# Nanobody substitutions against a DUF4258 domain-containing protein

The starting design was a nanobody modelled with its three CDR loops and part of its framework against a DUF4258 domain-containing protein from Hyphomicrobiales. The structures and binding effects described here, however plausible, were computed and not measured.

Target: MAFENEAGRLRRIARRGTIFFTNHAEIERKKDGIEKLDVINVLGRCTVSLVEVNKENGEEEWRAEGTDNDGRKITAVVVAYEDVAEVKIVTTWANKK

Starting nanobody: QVQLVESGGGLVQPGGSLRLSCAASGIIFSLSSAGWYRQAPGKQRELVARSNIFGSTSYADSVKGRFTISRDNDKSTVYLQMNSLKPEDTAVYYCNIFYLVGPDEVGYESWGQGTQVTVSS

Structure prediction before any mutation:
């Protein structure tokens, strides 16, 4: 499984840490009818499929994927600040089709 | 409207010290996560230090033991105390503030314009 170490770390932070939604993430989740709790629940049991560095700010972004309580597949791009137990949700969406 | 004012950069000899300040206005500073990033010429910007809303801190390995992040909520200011400076610390330092508006509200990210730190013998 790709990035299982990152997924484990993210699941821990999502369950015990603080999660911040950026304004962009709020706009995008509302477009797809995603509640904040849906994202938090998905992050608690997610897999991580991609790790990329954002060229504008140098932060490592993780693409987390999982299924919400209604069976819908949710993807979130996050930045994990593990030493301070914080996660920034950069964007999120529901998989179409 | 959020404004970040950075200060404290400058030219210093190796082994010296500087204290950077980032004063924030227009936010509830006690509901913020604050950090310092740096970018040297030709390099990616990197996280130097971060202080979460509960006061817990994190540091890049290259600065542990030499740099200290702190905050003064009464002055809405985050600081970076930089001791034992090395030429490798030369960079533009940027303040980053991630703040909440209320318990269920959108988090906002704001960046300072940067302050130059130059460590040269």
């Amino acid at each position: 499984m790709a990035f299982e170490n990152e997924a484990g770390r993210l699941r821990r932070i999502a369950r015990r840490g603080t999660i911040f939604f950026t304004n962009h993430a709020e706009i995008e989740r509302k477009k797809d009818g995603i509640e904040k709790l849906d994202v938090i629940n998905v992050l608690g049991r997610c897999t991580v499929s991609l790790v990329e560095v954002n060229k504008e700010n140098g932060e490592e972004e993780w693409r987390a994927e999982g299924t919400d309580n209604d069976g819908r597949k949710i993807t979130a791009v996050v930045v994990a600040y593990e030493d301070v137990a914080e996660v920034k949700i950069v964007t999120t969406w529901a998989n179409k089709k | 409207q959020v404004q970040l004012v950075e200060s404290g950069g400058g030219l210093v000899q190796p082994g010296g010290s500087l204290r950077l300040s980032c004063a924030a206005s227009g936010i509830i500073f006690s509901l913020s996560s604050a950090g310092w990033y740096r970018q040297a010429p030709g390099k990616q910007r990197e996280l130097v230090a971060r202080s979460n809303i509960f006061g817990s801190t994190s540091y890049a390995d290259s600065v542990k033991g030499r740099f200290t992040i702190s905050r003064d909520n009464d002055k809405s200011t985050v600081y970076l105390q930089m001791n034992s400076l090395k030429p490798e610390d030369t960079a533009v330092y940027y303040c980053n503030i991630f703040y909440l508006v209320g318990p269920d509200e959108v988090g906002y990210e704001s960046w300072g314009q940067g302050t130059q730190v130059t460590v040269s013998s």

Numbering runs sequentially along each chain, without an antibody scheme. The binder's Ser33, Phe98 and Leu100 gathered around Phe20, on a target strand. CDR2 met the target's Tyr81, Asp83, Val84 and Glu86, while CDR3 reached Lys88 and the helical residues Asn23, Glu26 and Lys36. Framework residues Tyr37 and Arg45 touched the target's Glu59 and Asn57, respectively.

Each variant was made from, and compared with, the running best, initially this design.

## F98V and L100I

With F98V and L100I in CDR3, predicted affinity decreased. Both original residues lay against the target's Phe20, and Phe98 also met Lys88. The variant could not be placed reliably. Valine and isoleucine branch close to the backbone and may have fitted this surface less well.

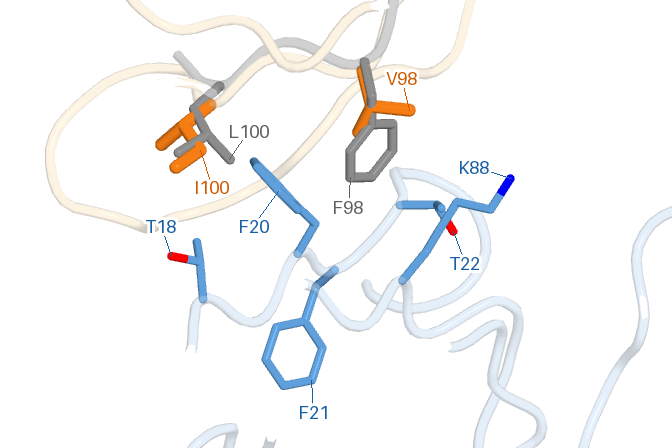
F98V and L100I near the target's Phe20 and Lys88, with old side chains gray, new ones orange and target residues blue. Dashes in these pictures mark polar contacts in a single prediction; some don't hold up in repeat predictions, and the text doesn't count them.

## S58K and V106S

S58K in CDR2 and V106S in CDR3 gave a poorer predicted binder. Ser58 had hydrogen-bonded to the target's Asp83, and Val106 had rested against Glu26. Lysine could in principle pair with aspartate, but no dependable pose emerged to support that.

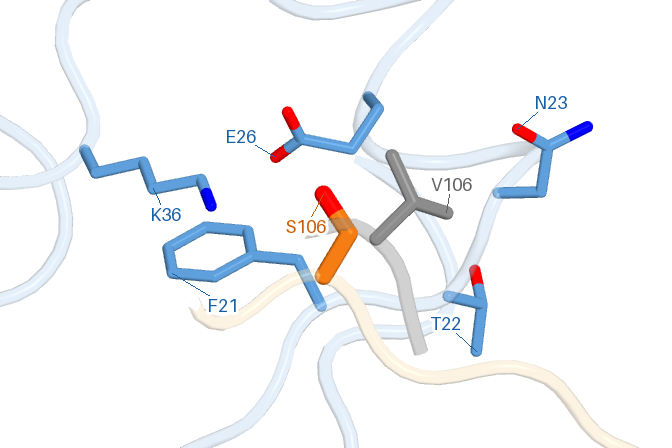
V106S near the target's Asn23, Glu26 and Lys36.

## L100I and Y108P

The CDR3 pair L100I and Y108P was predicted to weaken binding. Leu100 had contacted the target's Phe20, and Tyr108 its Asn23; the new pose was uncertain. Proline removes both the ring and the backbone NH, which may have unsettled the loop.

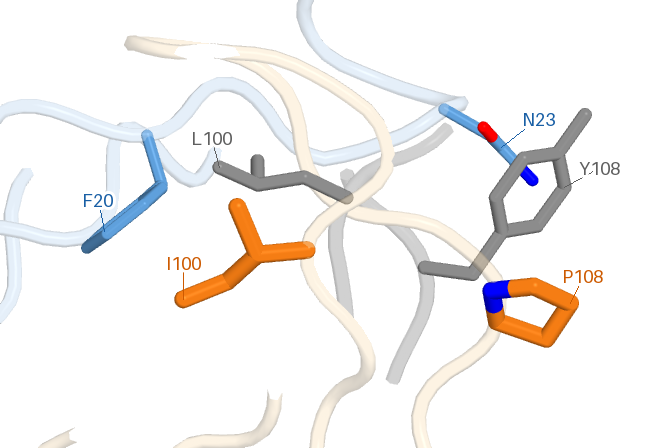
L100I and Y108P beside the target's Phe20 and Asn23.

## S33Y and S58R

The modelled interface deteriorated with S33Y in CDR1 and S58R in CDR2. These serines had hydrogen-bonded to the target's Glu86 and Asp83, respectively, with Ser33 also touching Phe20. No convincing pose remained, perhaps because such close polar contacts left little room for large side chains.

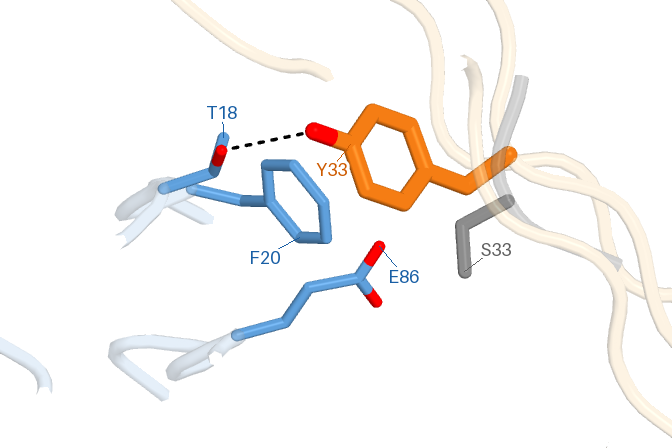
S33Y among the target's Thr18, Phe20 and Glu86.

## F98L and Y99M

F98L and Y99M in CDR3 were predicted to strengthen binding greatly, and this variant became the running best. Leu98 kept the phenylalanine's contacts with the target's Phe20 and Lys88. Met99 grazed Phe20, whereas Tyr99 had made no consistent contact.

Elsewhere, framework Leu47 gained contact with the target's Tyr81, while hydrogen bonds from Ser58 to the target's Asp83 and from the Asp104 backbone to its Lys36 disappeared. A smaller, flexible hydrophobe at 98 may have let the binder settle differently, although neither substitution was tested alone.

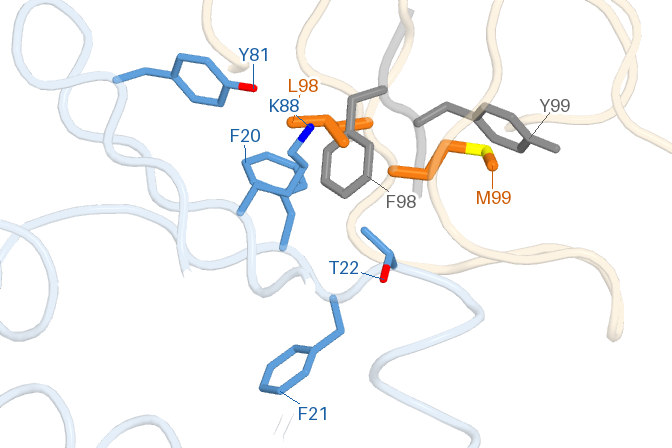
F98L and Y99M near the target's Phe20, Tyr81 and Lys88.

## L98E and L100F

Predicted affinity decreased sharply with L98E and L100F in CDR3. Both leucines had touched the target's Phe20, with Leu98 also meeting Lys88 and Leu100 meeting Thr18. The variant had no reliable placement. Burying a charge beside Phe20 could have been costly despite the nearby lysine, and the added ring may have crowded the strand.

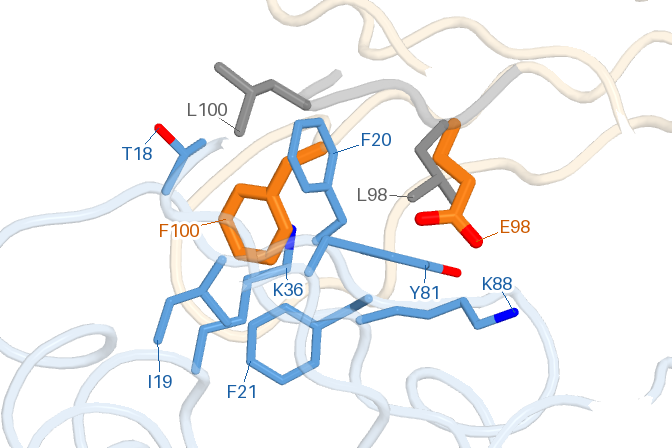
L98E and L100F laid onto the earlier design's pose, near the target's Thr18, Phe20 and Lys88.

## R50Y and T57L

R50Y and T57L in CDR2 made a much poorer predicted binder. Arg50 had lain against the target's Tyr81, and Thr57 had only brushed Val84. The pose became uncertain. Arginine can stack on an aromatic ring while offering a positive charge, a combination tyrosine cannot supply.

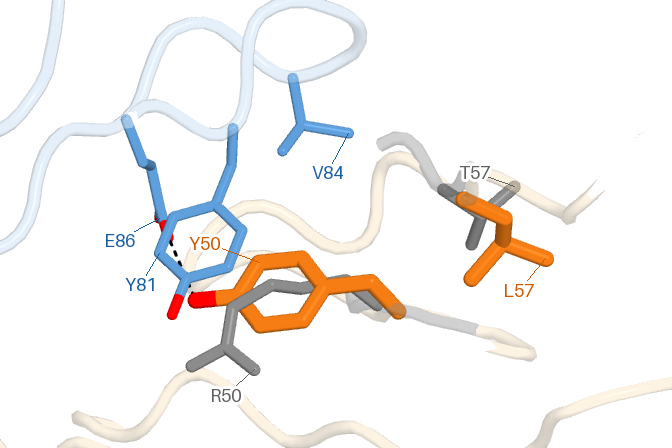
R50Y and T57L near the target's Tyr81, Val84 and Glu86.

## R50M and L98V

The variant with R50M in CDR2 and L98V in CDR3 was predicted to bind far more weakly. No trustworthy pose replaced the contacts of Arg50 with the target's Tyr81 and of Leu98 with Phe20 and Lys88. Methionine is long but uncharged, and valine is shorter than leucine; either could have mattered.

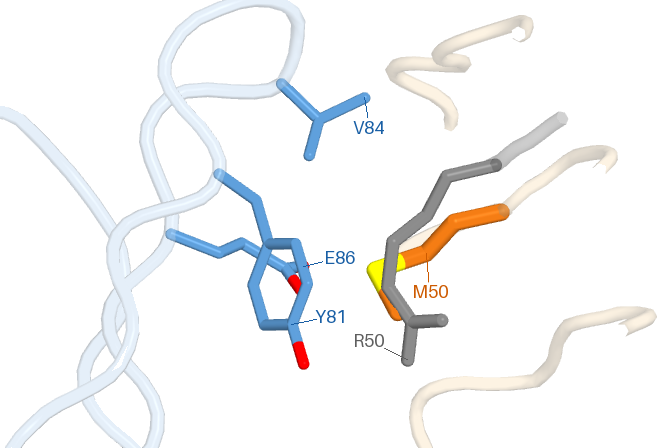
R50M near the target's Tyr81, Val84 and Glu86.

## R50Y and I53R

Combining R50Y with I53R in CDR2 was predicted to weaken binding severely, and the variant could not be positioned with confidence. Beyond removing the arginine beside the target's Tyr81, it replaced Ile53, which had touched Phe20 and made a backbone hydrogen bond to Glu86. A new arginine nearby apparently did not compensate.

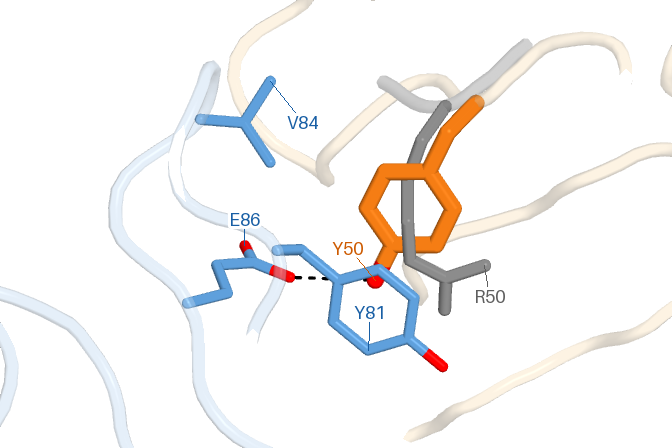
R50Y beside the target's Tyr81 and Glu86.

## R50F and I53L

With R50F and I53L in CDR2, the modelled interface deteriorated badly. The earlier contacts with the target's Tyr81, Phe20 and Glu86 gave way to an unresolved pose. Because I53L was chemically mild, losing Arg50 seemed the likelier cause.

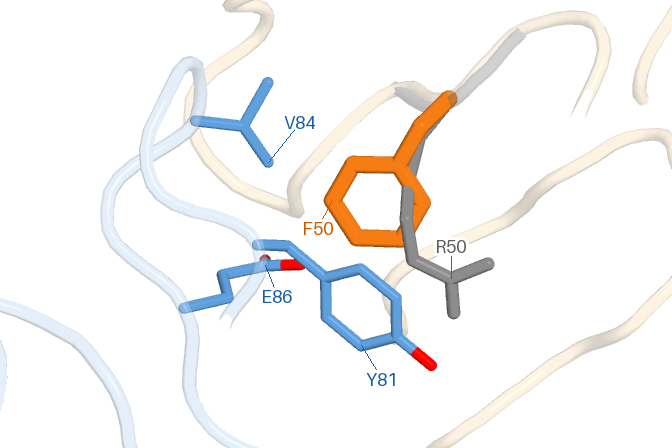
R50F laid onto the earlier design's pose, near the target's Tyr81 and Glu86.

## L98F and E105H

L98F and E105H in CDR3 brought a large decrease in predicted affinity. Phe98 retained the target's Phe20 and Lys88 and added Thr22. Glu105 had lacked a stable partner, but His105 and Gly107 now formed backbone hydrogen bonds with the target's Phe21.

Against these gains, the binder lost the contacts of Gln44 with Gly58 and Leu47 with Tyr81, along with the Ile53 backbone bond to Glu86. CDR3 may have gained its hold at the expense of the rest of the interface.

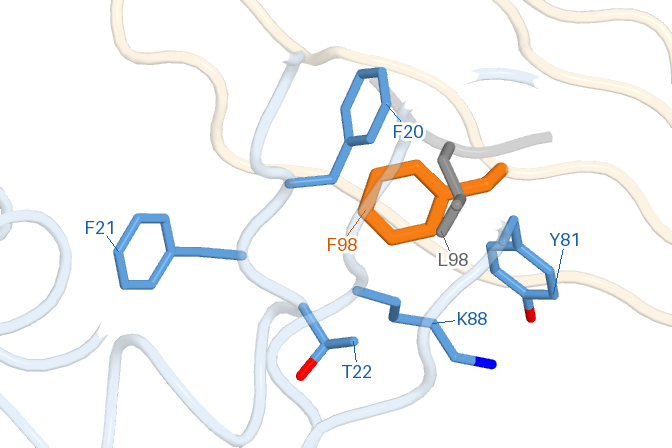
L98F among the target's Phe20, Thr22, Tyr81 and Lys88.

## I53R and V106G

I53R in CDR2 and V106G in CDR3 yielded a better predicted binder, which became the running best. Arg53 only skimmed the target's Glu86, giving up the isoleucine's backbone bond and Phe20 contact. Gly106 lightly touched Glu26 and Lys36, where Val106 had grazed Asn23.

These contacts did not explain the gain, though a positive charge near Glu86 or a more flexible loop might have helped. That Arg53 was tolerated here pointed to R50Y as the problem in their earlier pairing.

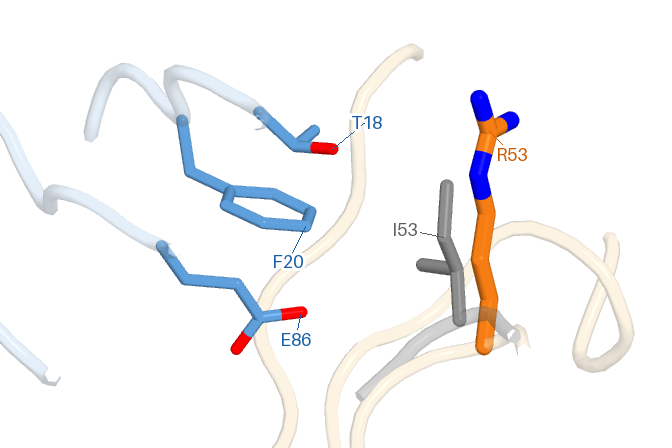
I53R near the target's Thr18, Phe20 and Glu86.

## R50G and S56I

R50G and S56I in CDR2 were predicted to weaken binding drastically. Glycine removed the side chain that had met the target's Tyr81, while isoleucine added bulk where Ser56 had just reached Val84. No credible pose was found, as with the other replacements of Arg50.

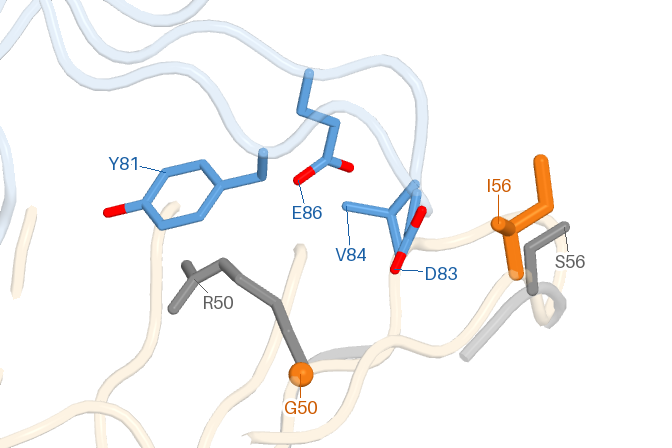
R50G and S56I near the target's Tyr81, Asp83, Val84 and Glu86.

## S56D and E105G

Predicted affinity increased with S56D in CDR2 and E105G in CDR3, making this the running best. Asp56, like the serine, only brushed the target's Val84, and position 105 still had no steady partner. The gains lay elsewhere: framework Gln44 hydrogen-bonded to the backbone of the target's Asn54, and the Gly107 backbone to its Glu26. The effect was probably indirect, perhaps through added freedom in CDR3.

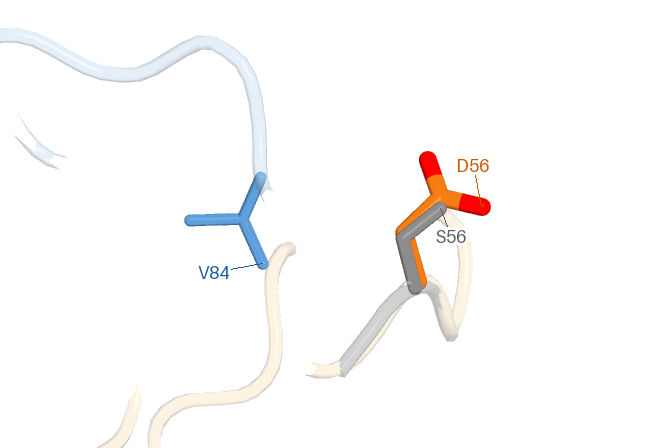
S56D beside the target's Val84.

## N52Y and E109K

The variant carrying N52Y in CDR2 and E109K in CDR3 was predicted to bind much more weakly. Asn52 had nestled against the target's Val84 and Glu86, hydrogen-bonding to the Val84 backbone. Glu109 had touched Thr22, bonded to Asn23 through its own backbone and formed a salt bridge with Lys88. The new pose was unreliable; tyrosine may have been too large, and lysine would be expected to repel Lys88.

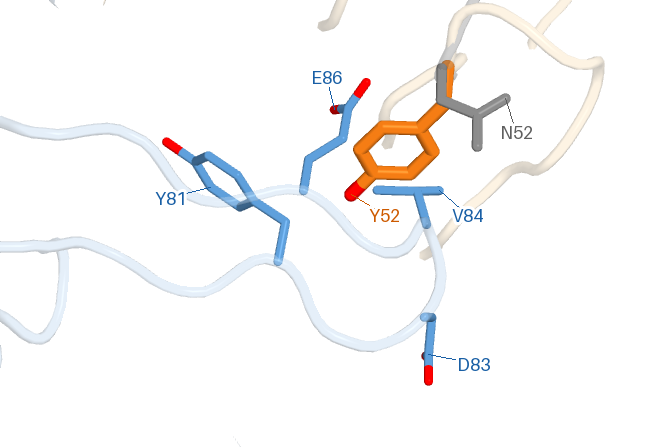
N52Y laid onto the earlier design's pose, near the target's Val84 and Glu86.

## S33N and L100P

S33N in CDR1 and L100P in CDR3 produced a far poorer predicted binder, with no well-defined pose. Ser33 had touched the target's Phe20 and hydrogen-bonded to Glu86, while Leu100 had covered Thr18 and Phe20. Asparagine may have been too big for the serine's place, and proline both shortened the hydrophobic side chain and constrained the backbone.

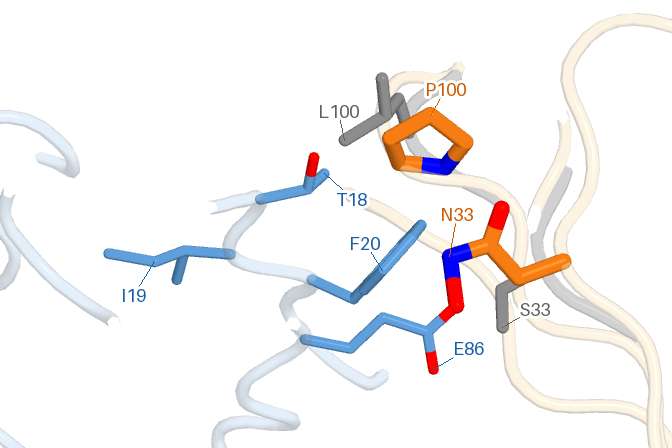
S33N and L100P near the target's Thr18, Phe20 and Glu86.

## L98I and G106V

The modelled interface deteriorated greatly with L98I and G106V in CDR3. Ile98 kept the target's Phe20 but lost Lys88, and Val106 pressed against Glu26, which glycine had only grazed. Asp104 gained contact with the target's Lys36, and Gly105 and Gly107 formed backbone bonds with its Phe21.

The framework, however, lost the Tyr37 hydrogen bond and Leu47 contact with Tyr81, as well as the Gln44 bond to the Lys55 backbone. As with L98F and E105H, extra CDR3 contacts seemed a poor trade for framework ones.

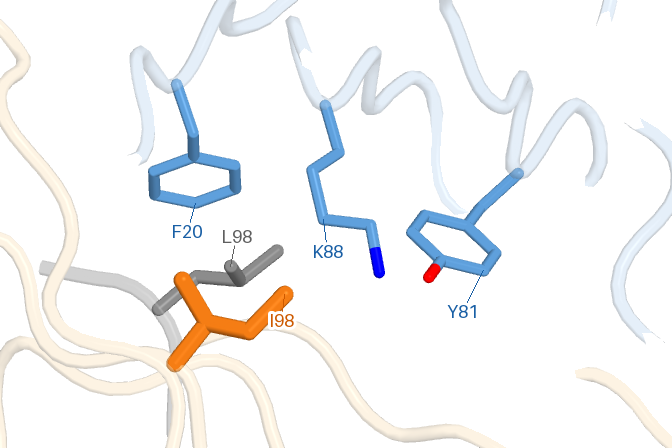
L98I near the target's Phe20, Tyr81 and Lys88.

## The final design

The overall best carried I53R, S56D, F98L, Y99M, E105G and V106G. It was a far better predicted binder than the start, with a confidently modelled interface.

Final nanobody: QVQLVESGGGLVQPGGSLRLSCAASGIIFSLSSAGWYRQAPGKQRELVARSNRFGDTSYADSVKGRFTISRDNDKSTVYLQMNSLKPEDTAVYYCNILMLVGPDGGGYESWGQGTQVTVSS

In this model Arg50 lay against the target's Tyr81 and formed a salt bridge with Glu86, while Arg53 hydrogen-bonded to the target's Thr18.

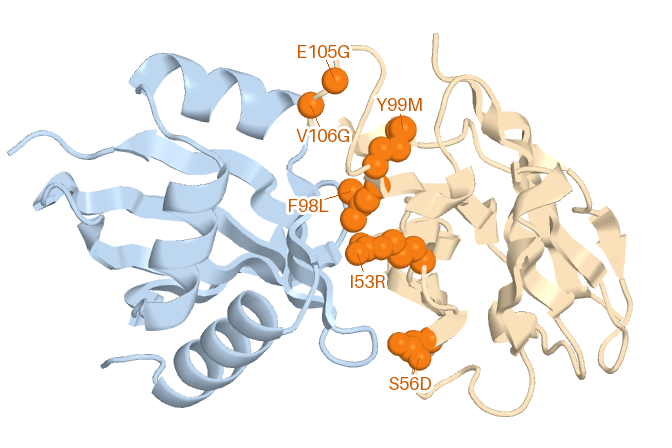
The final complex, with the target pale blue, the binder pale orange and side chains that differ from the start as orange spheres.

## What the target wants from a binder

Substitutions always came in pairs, so preferences at single positions remain inferences. Around the target's Phe20, the predictions favored leucines at binder positions 98 and 100 and a small hydrogen-bonding serine at 33. They favored Arg50 against Tyr81 and Glu86, compact polar Asn52 and Ser58 along the Asp83–Val84 loop, and acidic Glu109 opposite Lys88. Tyr108 lay against the target's Asn23, and glycines suited the neighboring CDR3 positions 105 and 106.

The favored pose also engaged the framework, with Tyr37 and Leu47 at the target's Tyr81, and Gln44, Arg45 and Trp111 along its Asn54–Gly58 stretch. The predictions argued against replacing Arg50, enlarging residues 33, 52 or 58, reversing the charge at 109, putting proline at 100 or 108, and swapping either CDR3 leucine for a β-branched, aromatic or acidic residue. They also disfavored extra CDR3 bonds to Phe21 when these came with the loss of framework contact with Tyr81.